# Shaping an antibody against beta-galactosidase

The target is beta-galactosidase, represented here by a sequence that may be only part of the enzyme. The binding site is a mostly helical surface that mixes hydrophobic side chains with histidines and acidic residues.

Target sequence: MAKMSAKEMSLRAIELYYEGKHDELETILDALRERAPKTHRRTVEHLDSIIHDNAMLDVIGEIELW

Starting antibody Fv: VH: QVQLQESGPGLVKPSETLSLTCTVSGGSMTSIFDSWGWIRQPPGKGLEWIGSIGSYGYTYYNPSLKSRVTISVDTSKNQFSLKMNSMTAADTAVYYCARIEVAEPTGRGGRQRLYFAYWGQGTLVTVSS VL: QSALTQPPSVSGAPGQRVAISCTGSSANIGAGYDVHWYQQLPRTAPKLLIYGNSNRASGVPDRFSGSQSGTSASLVITGLQPEDEADYFCQSYDSSLRAKVFGTGTKVTVL

Folding the sequences together gives this model.
């Protein structure tokens, strides 16, 4: 299996949320926390914002700039 | 099965600070999909959302109460708390804690879909001199 | 005035159908925010009944159903039972108030 970058893991986490795949999302967040703590913190901040409707207009586009 | 229990004083003097704790059992407080909220119900009246806190500590407050409210979480103790300053007789109510969950997305672009899945029994807080 | 308005009371005989409306606006239900429903039995805490407009919570009988259309939602109870006598509240999010909002509440009486 090809190694995903921290950025790719963040984008995948956002996709998994919209796909309703909560178990897979938690697994990626756990891996991201161990591997790239700063990226993990930014990713959970974005997810929390989406969940609580403080959403950024283009979360995926913003993550692409990381 | 997740259970929630409020604890704190039932009587608060006017102008003082209310401090309540909610203890969560039968589950953890670590999922991004869960948040933890406070709701109140004045006697004989409807329900009012006070605020909530996510498992990573981000807070969301009812703007009508925001200046007086602080919510915090301690996931290691499975607890979250409410502090509300400058209490008045109008704040007399039953205070509930609750676990908030998110419904699965429907493709509407992330509109807020949060609901109060589990509620504590409630605790009556009376503000009286 | 409340962001979500419900009739103060509805009534029906055992076995009948009752419907409870939850009337919102373009700032809440009409903006695409889900409607959830709670049952509050006398002297108890509210309990989740319906979430995400139409999904029944675990253990809720299928005689309870929820729906949403336009700026309003409805809770329907078929086969009304004496134990359904309670207060019922809808709940959504209001973007103008920037708050989770509850409906005004409806007392269901079983005749």
């Amino acid at each position: 299996m090809a190694k995903m970058s921290a950025k790719e893991m963040s984008l995948r986490a956002i996709e998994l949320y919209y796909e309703g795949k909560h178990d897979e999302l938690e697994t990626i967040l756990d891996a991201l926390r161990e591997r790239a703590p700063k990226t993990h913190r930014r990713t959970v901040e974005h997810l929390d914002s989406i969940i609580h409707d403080n959403a950024m207009l283009d979360v995926i586009g913003e993550i692409e700039l990381w | 099965q997740v259970q929630l229990q409020e604890s704190g004083p039932g009587l608060v003097k006017p102008s003082e600070t209310l401090s309540l704790t909610c203890t969560v059992s039968g589950g953890s407080m670590t999922s991004i999909f869960d948040s933890w909220g406070w709701i109140r119900q004045p006697p004989g009246k409807g329900l009012e959302w006070i605020g909530s806190i996510g498992s990573y500590g981000y807070t969301y407050y009812n703007p009508s109460l925001k200046s007086r409210v602080t919510i915090s979480v301690d996931t290691s103790k499975n607890q979250f708390s409410l502090k509300m300053n400058s209490m008045t007789a109008a704040d007399t109510a039953v205070y509930y804690c609750a676990r908030i969950e998110v419904a699965e997305p429907t493709g509407r672009g992330g509109r807020q879909r949060l609901y109060f899945a589990y509620w504590g029994q409630g605790t009556l807080v009376t503000v009286s001199s | 005035q409340s962001a979500l308005t419900q009739p103060p009371s509805v009534s029906g005989a055992p076995g009948q159908r009752v419907a409870i409306s939850c009337t919102g606006s373009s700032a809440n239900i009409g903006a695409g925010y889900d409607v959830h429903w709670y049952q509050q039995l006398p002297r108890t805490a509210p309990k989740l009944l319906i979430y995400g407009n139409s999904n029944r919570a675990s253990g809720v009988p299928d005689r309870f159903s929820g729906s949403q259309s336009g700026t309003s939602a409805s809770l329907v109870i078929t086969g009304l039972q004496p134990e359904d006598e309670a207060d019922y509240f809808c709940q959504s999010y209001d973007s103008s108030l920037r708050a989770k909002v509850f409906g005004t509440g409806t007392k269901v009486t079983v005749l």

All structures and outcomes here are computed predictions, and no binding was measured. Antibody residues carry H: for the heavy chain or L: for the light chain, while target residues have no prefix. Numbering runs sequentially along each chain. Each variant is built on, and compared with, the best design so far, called the baseline.

## The CDR-H3 loop

What does H:Q112Y do, given that the glutamine hydrogen-bonds to the backbone of His52 and rests against His52 and Asp53?

The variant is predicted to bind more weakly, so the starting design remains the baseline. The model cannot place it reliably on the target. A bulky ring may fit poorly in this part of the loop, but that is only an inference.

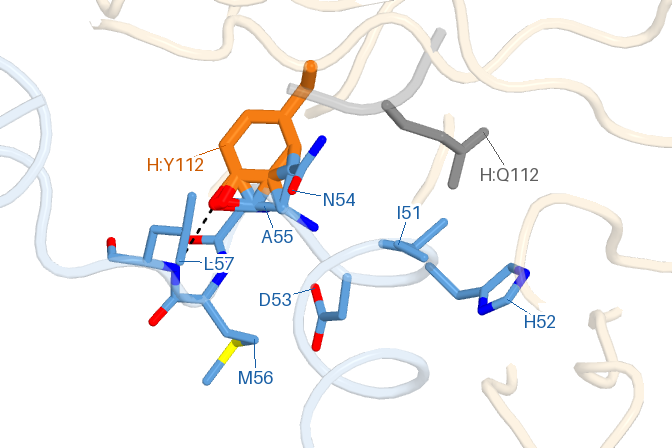
H:Q112Y near target His52, Asp53 and Asn54, with the old side chain in gray, the new one in orange and target residues in blue. Only one of the repeated predictions is pictured each time, with dashes for its possible hydrogen bonds; a bond that most other predictions lack is treated as absent in the text.

What happens when H:G110Q adds a side chain to a glycine that has no lasting contact with the target?

The swap is predicted to be helpful and joins the baseline. The glutamine makes no lasting contact either, so its contacts do not explain the gain. Replacing a flexible glycine might narrow the range of shapes the loop adopts.

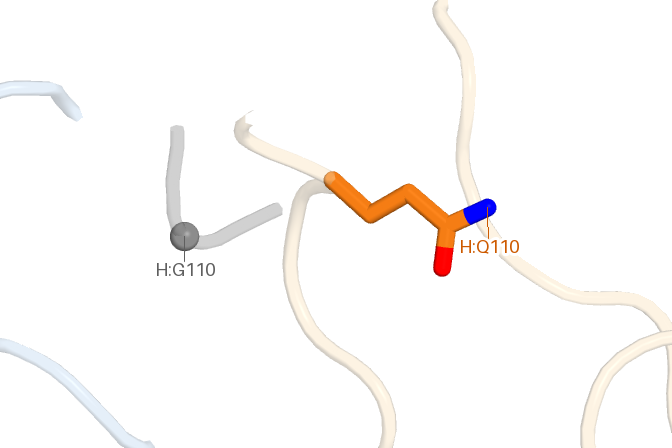
H:G110Q, with the old binder laid onto the new pose and no target residue close enough to draw.

How does H:Q112Y fare on this new baseline, where H:Gln112 still bonds to the His52 backbone?

It is predicted to bind far more weakly and is dropped. Again no trustworthy binding arrangement emerges, which suggests that tyrosine suits this position poorly in either version of the loop.

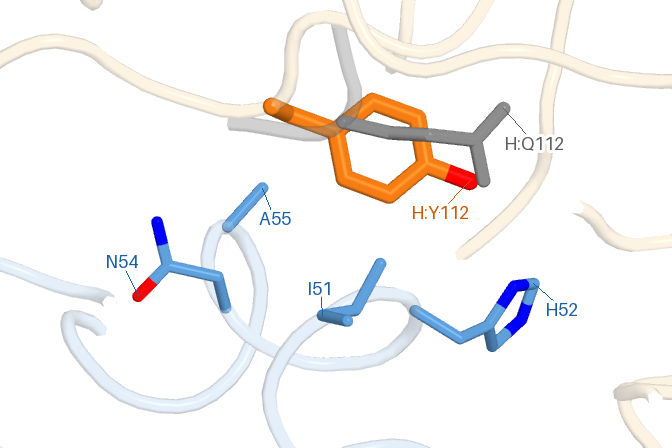
H:Q112Y beside target Ile51, His52, Asn54 and Ala55.

## Around Asp48 and His52

In CDR-H1, H:Ser35 hydrogen-bonds to His52. What follows from H:S35G?

Weaker binding is predicted, and serine stays. Glycine only grazes His52, while H:Ile32 gains contacts with Val44 and Ile51 and a backbone hydrogen bond to His52. These apparently do not make up for losing the serine hydroxyl or loosening the backbone.

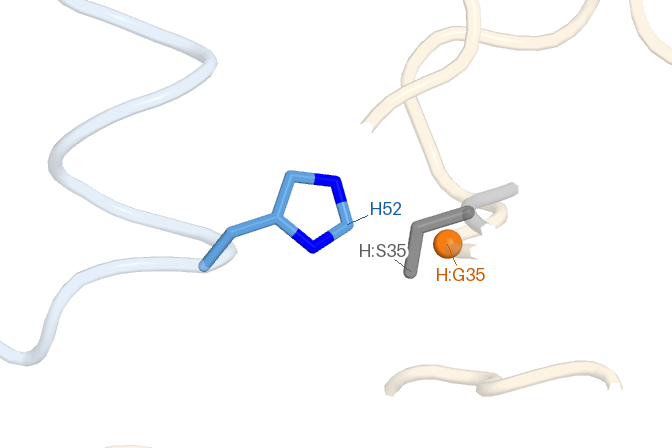
H:S35G next to target His52.

L:Tyr33, in CDR-L1, bonds to Asp53 in the starting design but has no persistent target contact in the baseline. What is the effect of L:Y33L?

The swap is predicted to be harmful and is not kept. Leucine also lacks a persistent contact, leaving the loss unexplained at the interface. The aromatic ring may help support neighboring antibody loops.

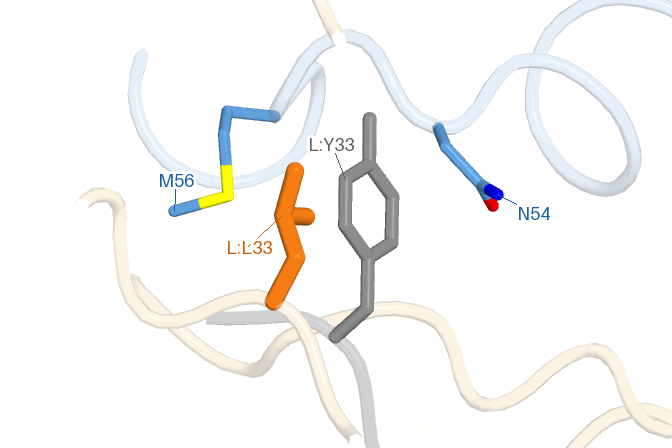
L:Y33L with target Asn54 and Met56.

What about H:G54R, at a CDR-H2 glycine that just brushes Asp48?

This variant is predicted to bind much more weakly, and the baseline stands. Arginine could in principle pair with aspartate, but the model finds no convincing way to seat the antibody. The long side chain probably needs more room than this position offers.

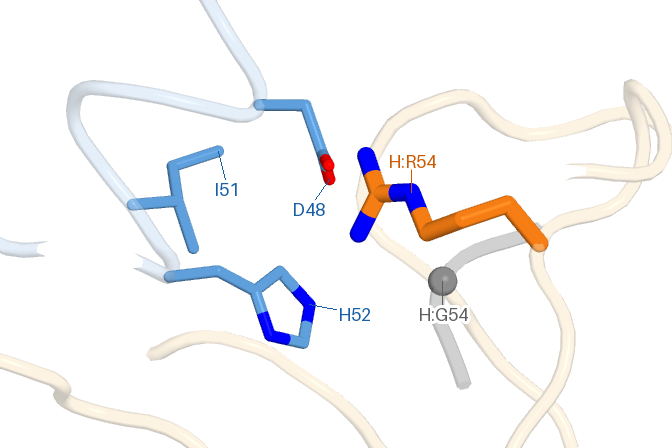
H:G54R near target Asp48, Ile51 and His52.

## The patch around His22

H:Phe33 in CDR-H1 lies against Tyr17, His22, Leu25 and Glu26. How does H:F33L compare?

It is predicted to bind more tightly and becomes the baseline. Leucine keeps the contacts with Tyr17, His22 and Leu25 but gives up Glu26, and neighboring H:Ile32 now reaches Val44. A smaller hydrophobic side chain may let the loop settle more comfortably against the helices.

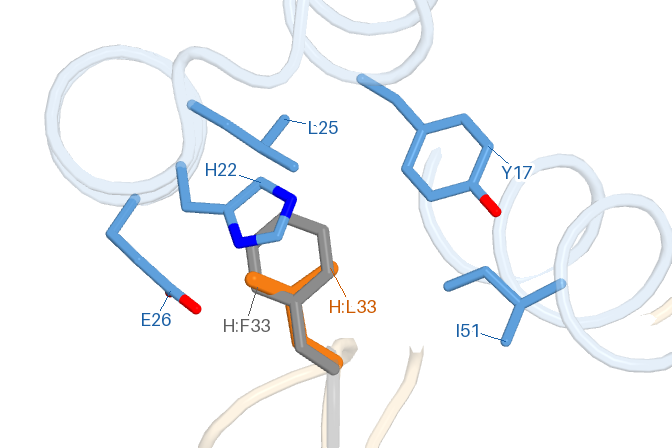
H:F33L among target Tyr17, His22, Leu25 and Glu26.

What comes of H:E104N, which removes the charge from a CDR-H3 residue touching Gly20?

Predicted binding is about the same, so glutamate is retained. Asparagine still touches Gly20 and adds a hydrogen bond to His22. Such a bond may bring little net benefit when it replaces bonds to water.

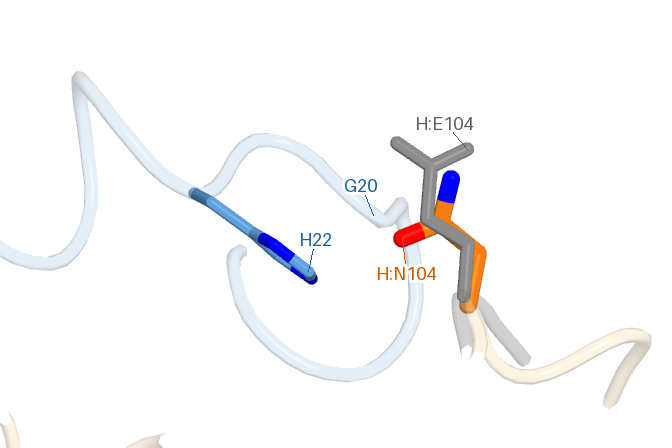
H:E104N beside target Gly20 and His22.

## Where CDR-H1 and CDR-H3 span the site

H:Ser31 hydrogen-bonds to Glu26, H:Arg111 forms a salt bridge with Asp53, and H:Leu114 leans on His52. What does H:S31I/R111N/L114R do?

The combination is predicted to be very harmful and is discarded. H:Ile31 touches Glu26 without the hydrogen bond, H:Asn111 trades the salt bridge for contact with His52 and a bond to its backbone, and H:Arg114 scarcely reaches Ile51.

The antibody also shifts. H:Ile32 gains contacts, but H:Ser35 loses its bond to His52, and H:Tyr56 and H:Tyr58 leave His40 and Glu45, respectively. The lost polar pairings plausibly matter, though no single swap can be blamed.

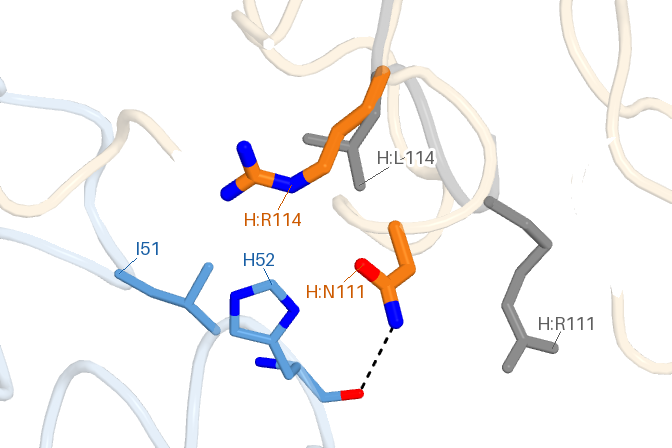
H:R111N/L114R near target Ile51 and His52, with the old binder laid onto the new pose.

H:Ile32 touches Leu29, Val44 and Asp48, H:Asp34 has no regular target partner, and H:Pro105 sits against Tyr17 and Tyr18. What does H:I32V/D34H/P105K do?

Tighter binding is predicted, and all three swaps enter the baseline. H:Val32 contacts Val44, Leu47 and Asp48, H:His34 still has no regular partner, and H:Lys105 keeps both tyrosine contacts. Elsewhere, H:Leu33 reaches Glu26, and H:Tyr56 meets Arg41 through packing and a backbone hydrogen bond.

Removing an aspartate and adding a lysine may suit this acidic surface, and valine may fit the helix better. The separate contributions cannot be told apart.

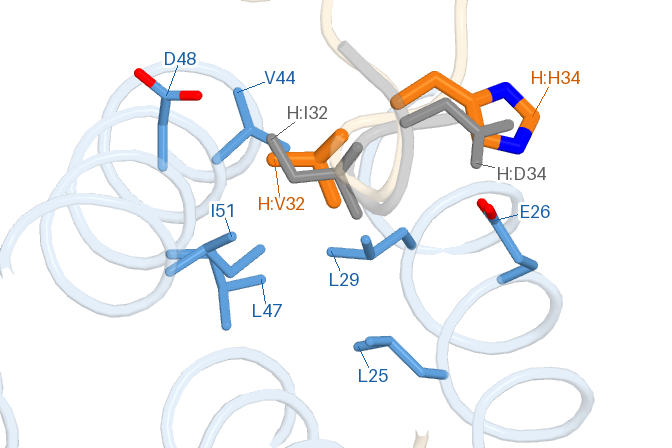
H:I32V/D34H with target Leu29, Val44, Leu47 and Asp48.

## From Asp48 to Asn54

H:Ser35 now makes only glancing contact with His52. How does H:S35D turn out?

The variant is predicted to bind far more weakly, so serine remains. Aspartate hydrogen-bonds to His52 but brings its negative charge close to Asp48, and repulsion is the likely problem. The antibody moves, gaining some CDR-H3 contacts while H:Val32 loses Asp48, H:Leu33 loses Glu26 and H:Glu104 loses Gly20.

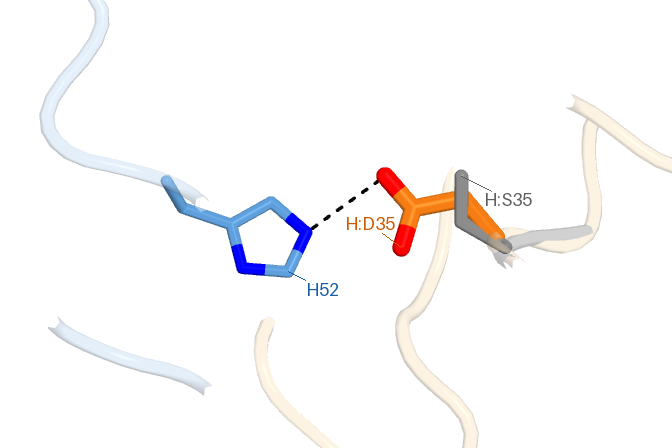
H:S35D beside target His52, with the old binder laid onto the new pose.

What happens when H:G54A adds a methyl group to the glycine that skims Asp48?

The swap is predicted to be harmless but offers no clear gain, and it is not carried forward. Alanine touches His52. Hydrogen bonds form from the H:Ser55 backbone to Asp48 and from H:Tyr56 to His40, while those from the H:Tyr56 backbone to Arg41 and from H:Tyr60 to Asp48 disappear. The changes seem to cancel, and the position appears to have room for a small side chain.

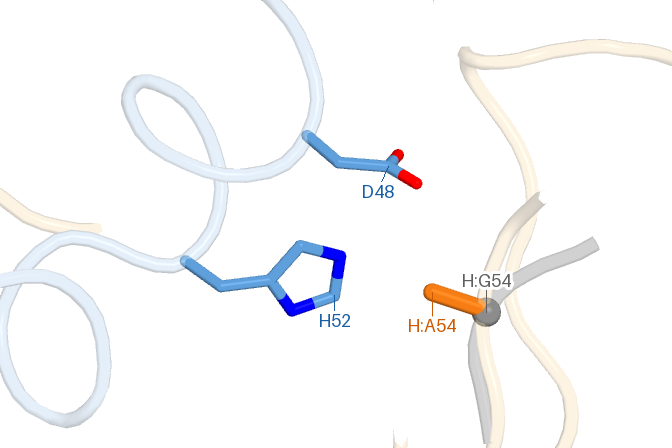
H:G54A near target Asp48 and His52, with the old binder laid onto the new pose.

H:Gln112 continues to hydrogen-bond to the His52 backbone. What is the result of H:Q112P?

This variant is predicted to bind more tightly and takes over as the baseline. Proline gives up that bond and rests against Asn54. The backbones of H:Val32 and H:His34 now bond to His52, and H:Val32 reaches Ile51, although H:Leu33 leaves Tyr17 and H:Tyr56 loses its His40 contact and its bond to Arg41. Compact, rigid proline may hold the loop in a favorable shape without the bulk of tyrosine.

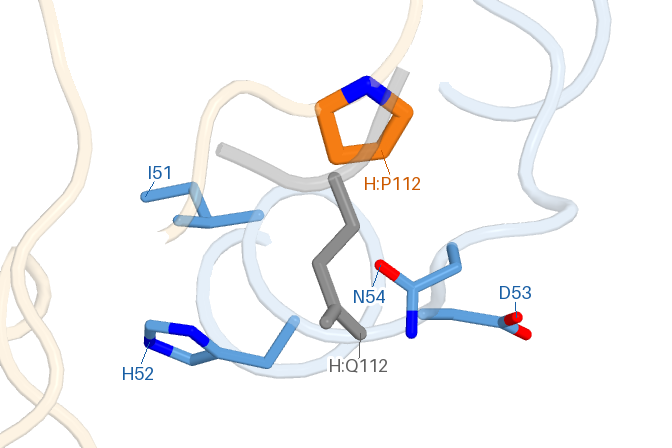
H:Q112P alongside target Ile51, His52, Asp53 and Asn54.

## Along the heavy-chain loops

What does H:E104P do in CDR-H3, where the glutamate touches Gly20 and His22?

Predicted binding is essentially unchanged, and so is the baseline. Proline keeps both contacts, while H:Tyr58 loses touch with His52. Since asparagine is also tolerated here, the negative charge seems dispensable.

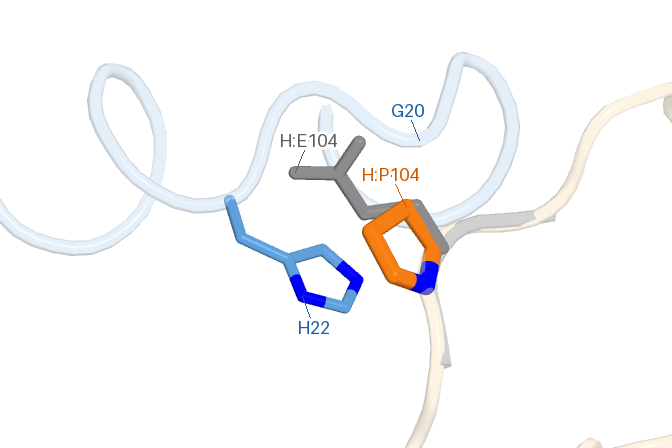
H:E104P next to target Gly20 and His22.

How about H:T30V, at a CDR-H1 threonine with no sustained target contact?

The variant is predicted to bind about as well as the baseline and is not adopted. Valine makes no sustained contact either. H:Val32 picks up Leu29 and H:Tyr58 loses His52, and the threonine hydroxyl appears to matter little.

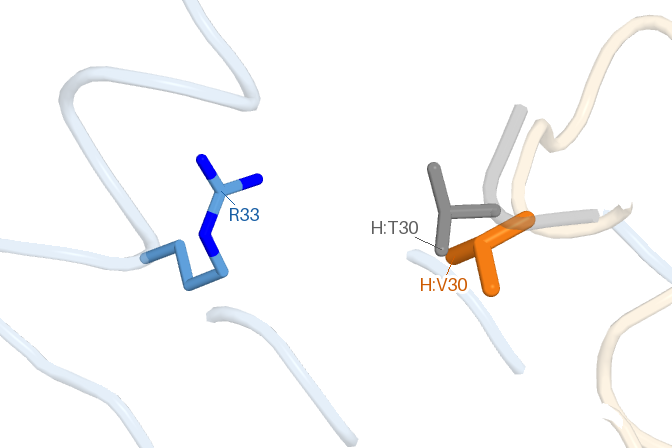
H:T30V with target Arg33.

H:Leu114 in CDR-H3 presses against His52. What changes with H:L114I?

The swap is predicted to be harmful, so leucine stays. Isoleucine also contacts His52, so the contacts alone do not account for the difference. Branching closer to the backbone may alter the fit or the loop's shape.

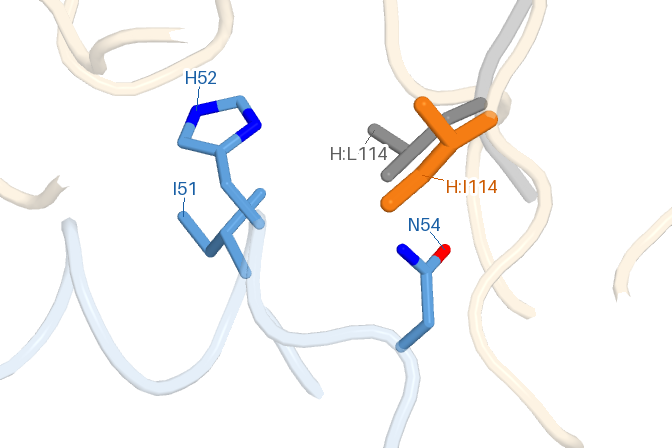
H:L114I near target Ile51, His52 and Asn54.

## The whole interface

The best design carries H:I32V/F33L/D34H/P105K/G110Q/Q112P and an unchanged light chain. It is predicted to bind far more tightly than the starting design, and its interface is modelled with confidence.

Final sequence: VH: QVQLQESGPGLVKPSETLSLTCTVSGGSMTSVLHSWGWIRQPPGKGLEWIGSIGSYGYTYYNPSLKSRVTISVDTSKNQFSLKMNSMTAADTAVYYCARIEVAEKTGRGQRPRLYFAYWGQGTLVTVSS VL: QSALTQPPSVSGAPGQRVAISCTGSSANIGAGYDVHWYQQLPRTAPKLLIYGNSNRASGVPDRFSGSQSGTSASLVITGLQPEDEADYFCQSYDSSLRAKVFGTGTKVTVL

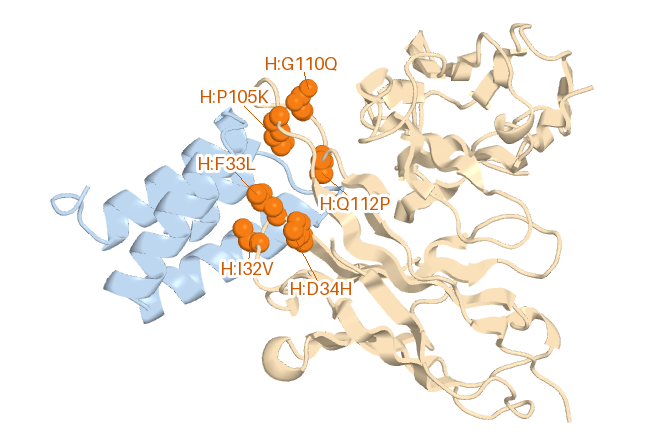
The final complex, with the target in pale blue, the binder in pale orange and side chains that differ from the start as orange spheres.

The predictions favor an interface centered on Asp48 and His52. Backbone groups from H:Ser55 through H:Tyr58 bond to Asp48, while His52 is held by the CDR-H1 backbone, a small neutral hydroxyl at H:Ser35 and packing from H:Leu114. Beside this center, they favor modest hydrophobic side chains: H:Val32 against Val44, Leu47 and Ile51, and H:Leu33 against His22, Leu25 and Glu26. H:Ser31 supplies a hydrogen bond to Glu26, and H:Tyr56 and H:Tyr58 add aromatic packing.

In CDR-H3, the predictions favor H:Gln110 over glycine and a rigid H:Pro112 beside Asn54. H:Lys105 lies along Tyr17 and Tyr18 and pairs with Asp58, though, like H:Val32 and H:His34, it is never tested alone.

They disfavor a negative charge or a glycine in place of H:Ser35, bulky replacements for H:Gly54 or H:Pro112, isoleucine for H:Leu114, and leucine for L:Tyr33.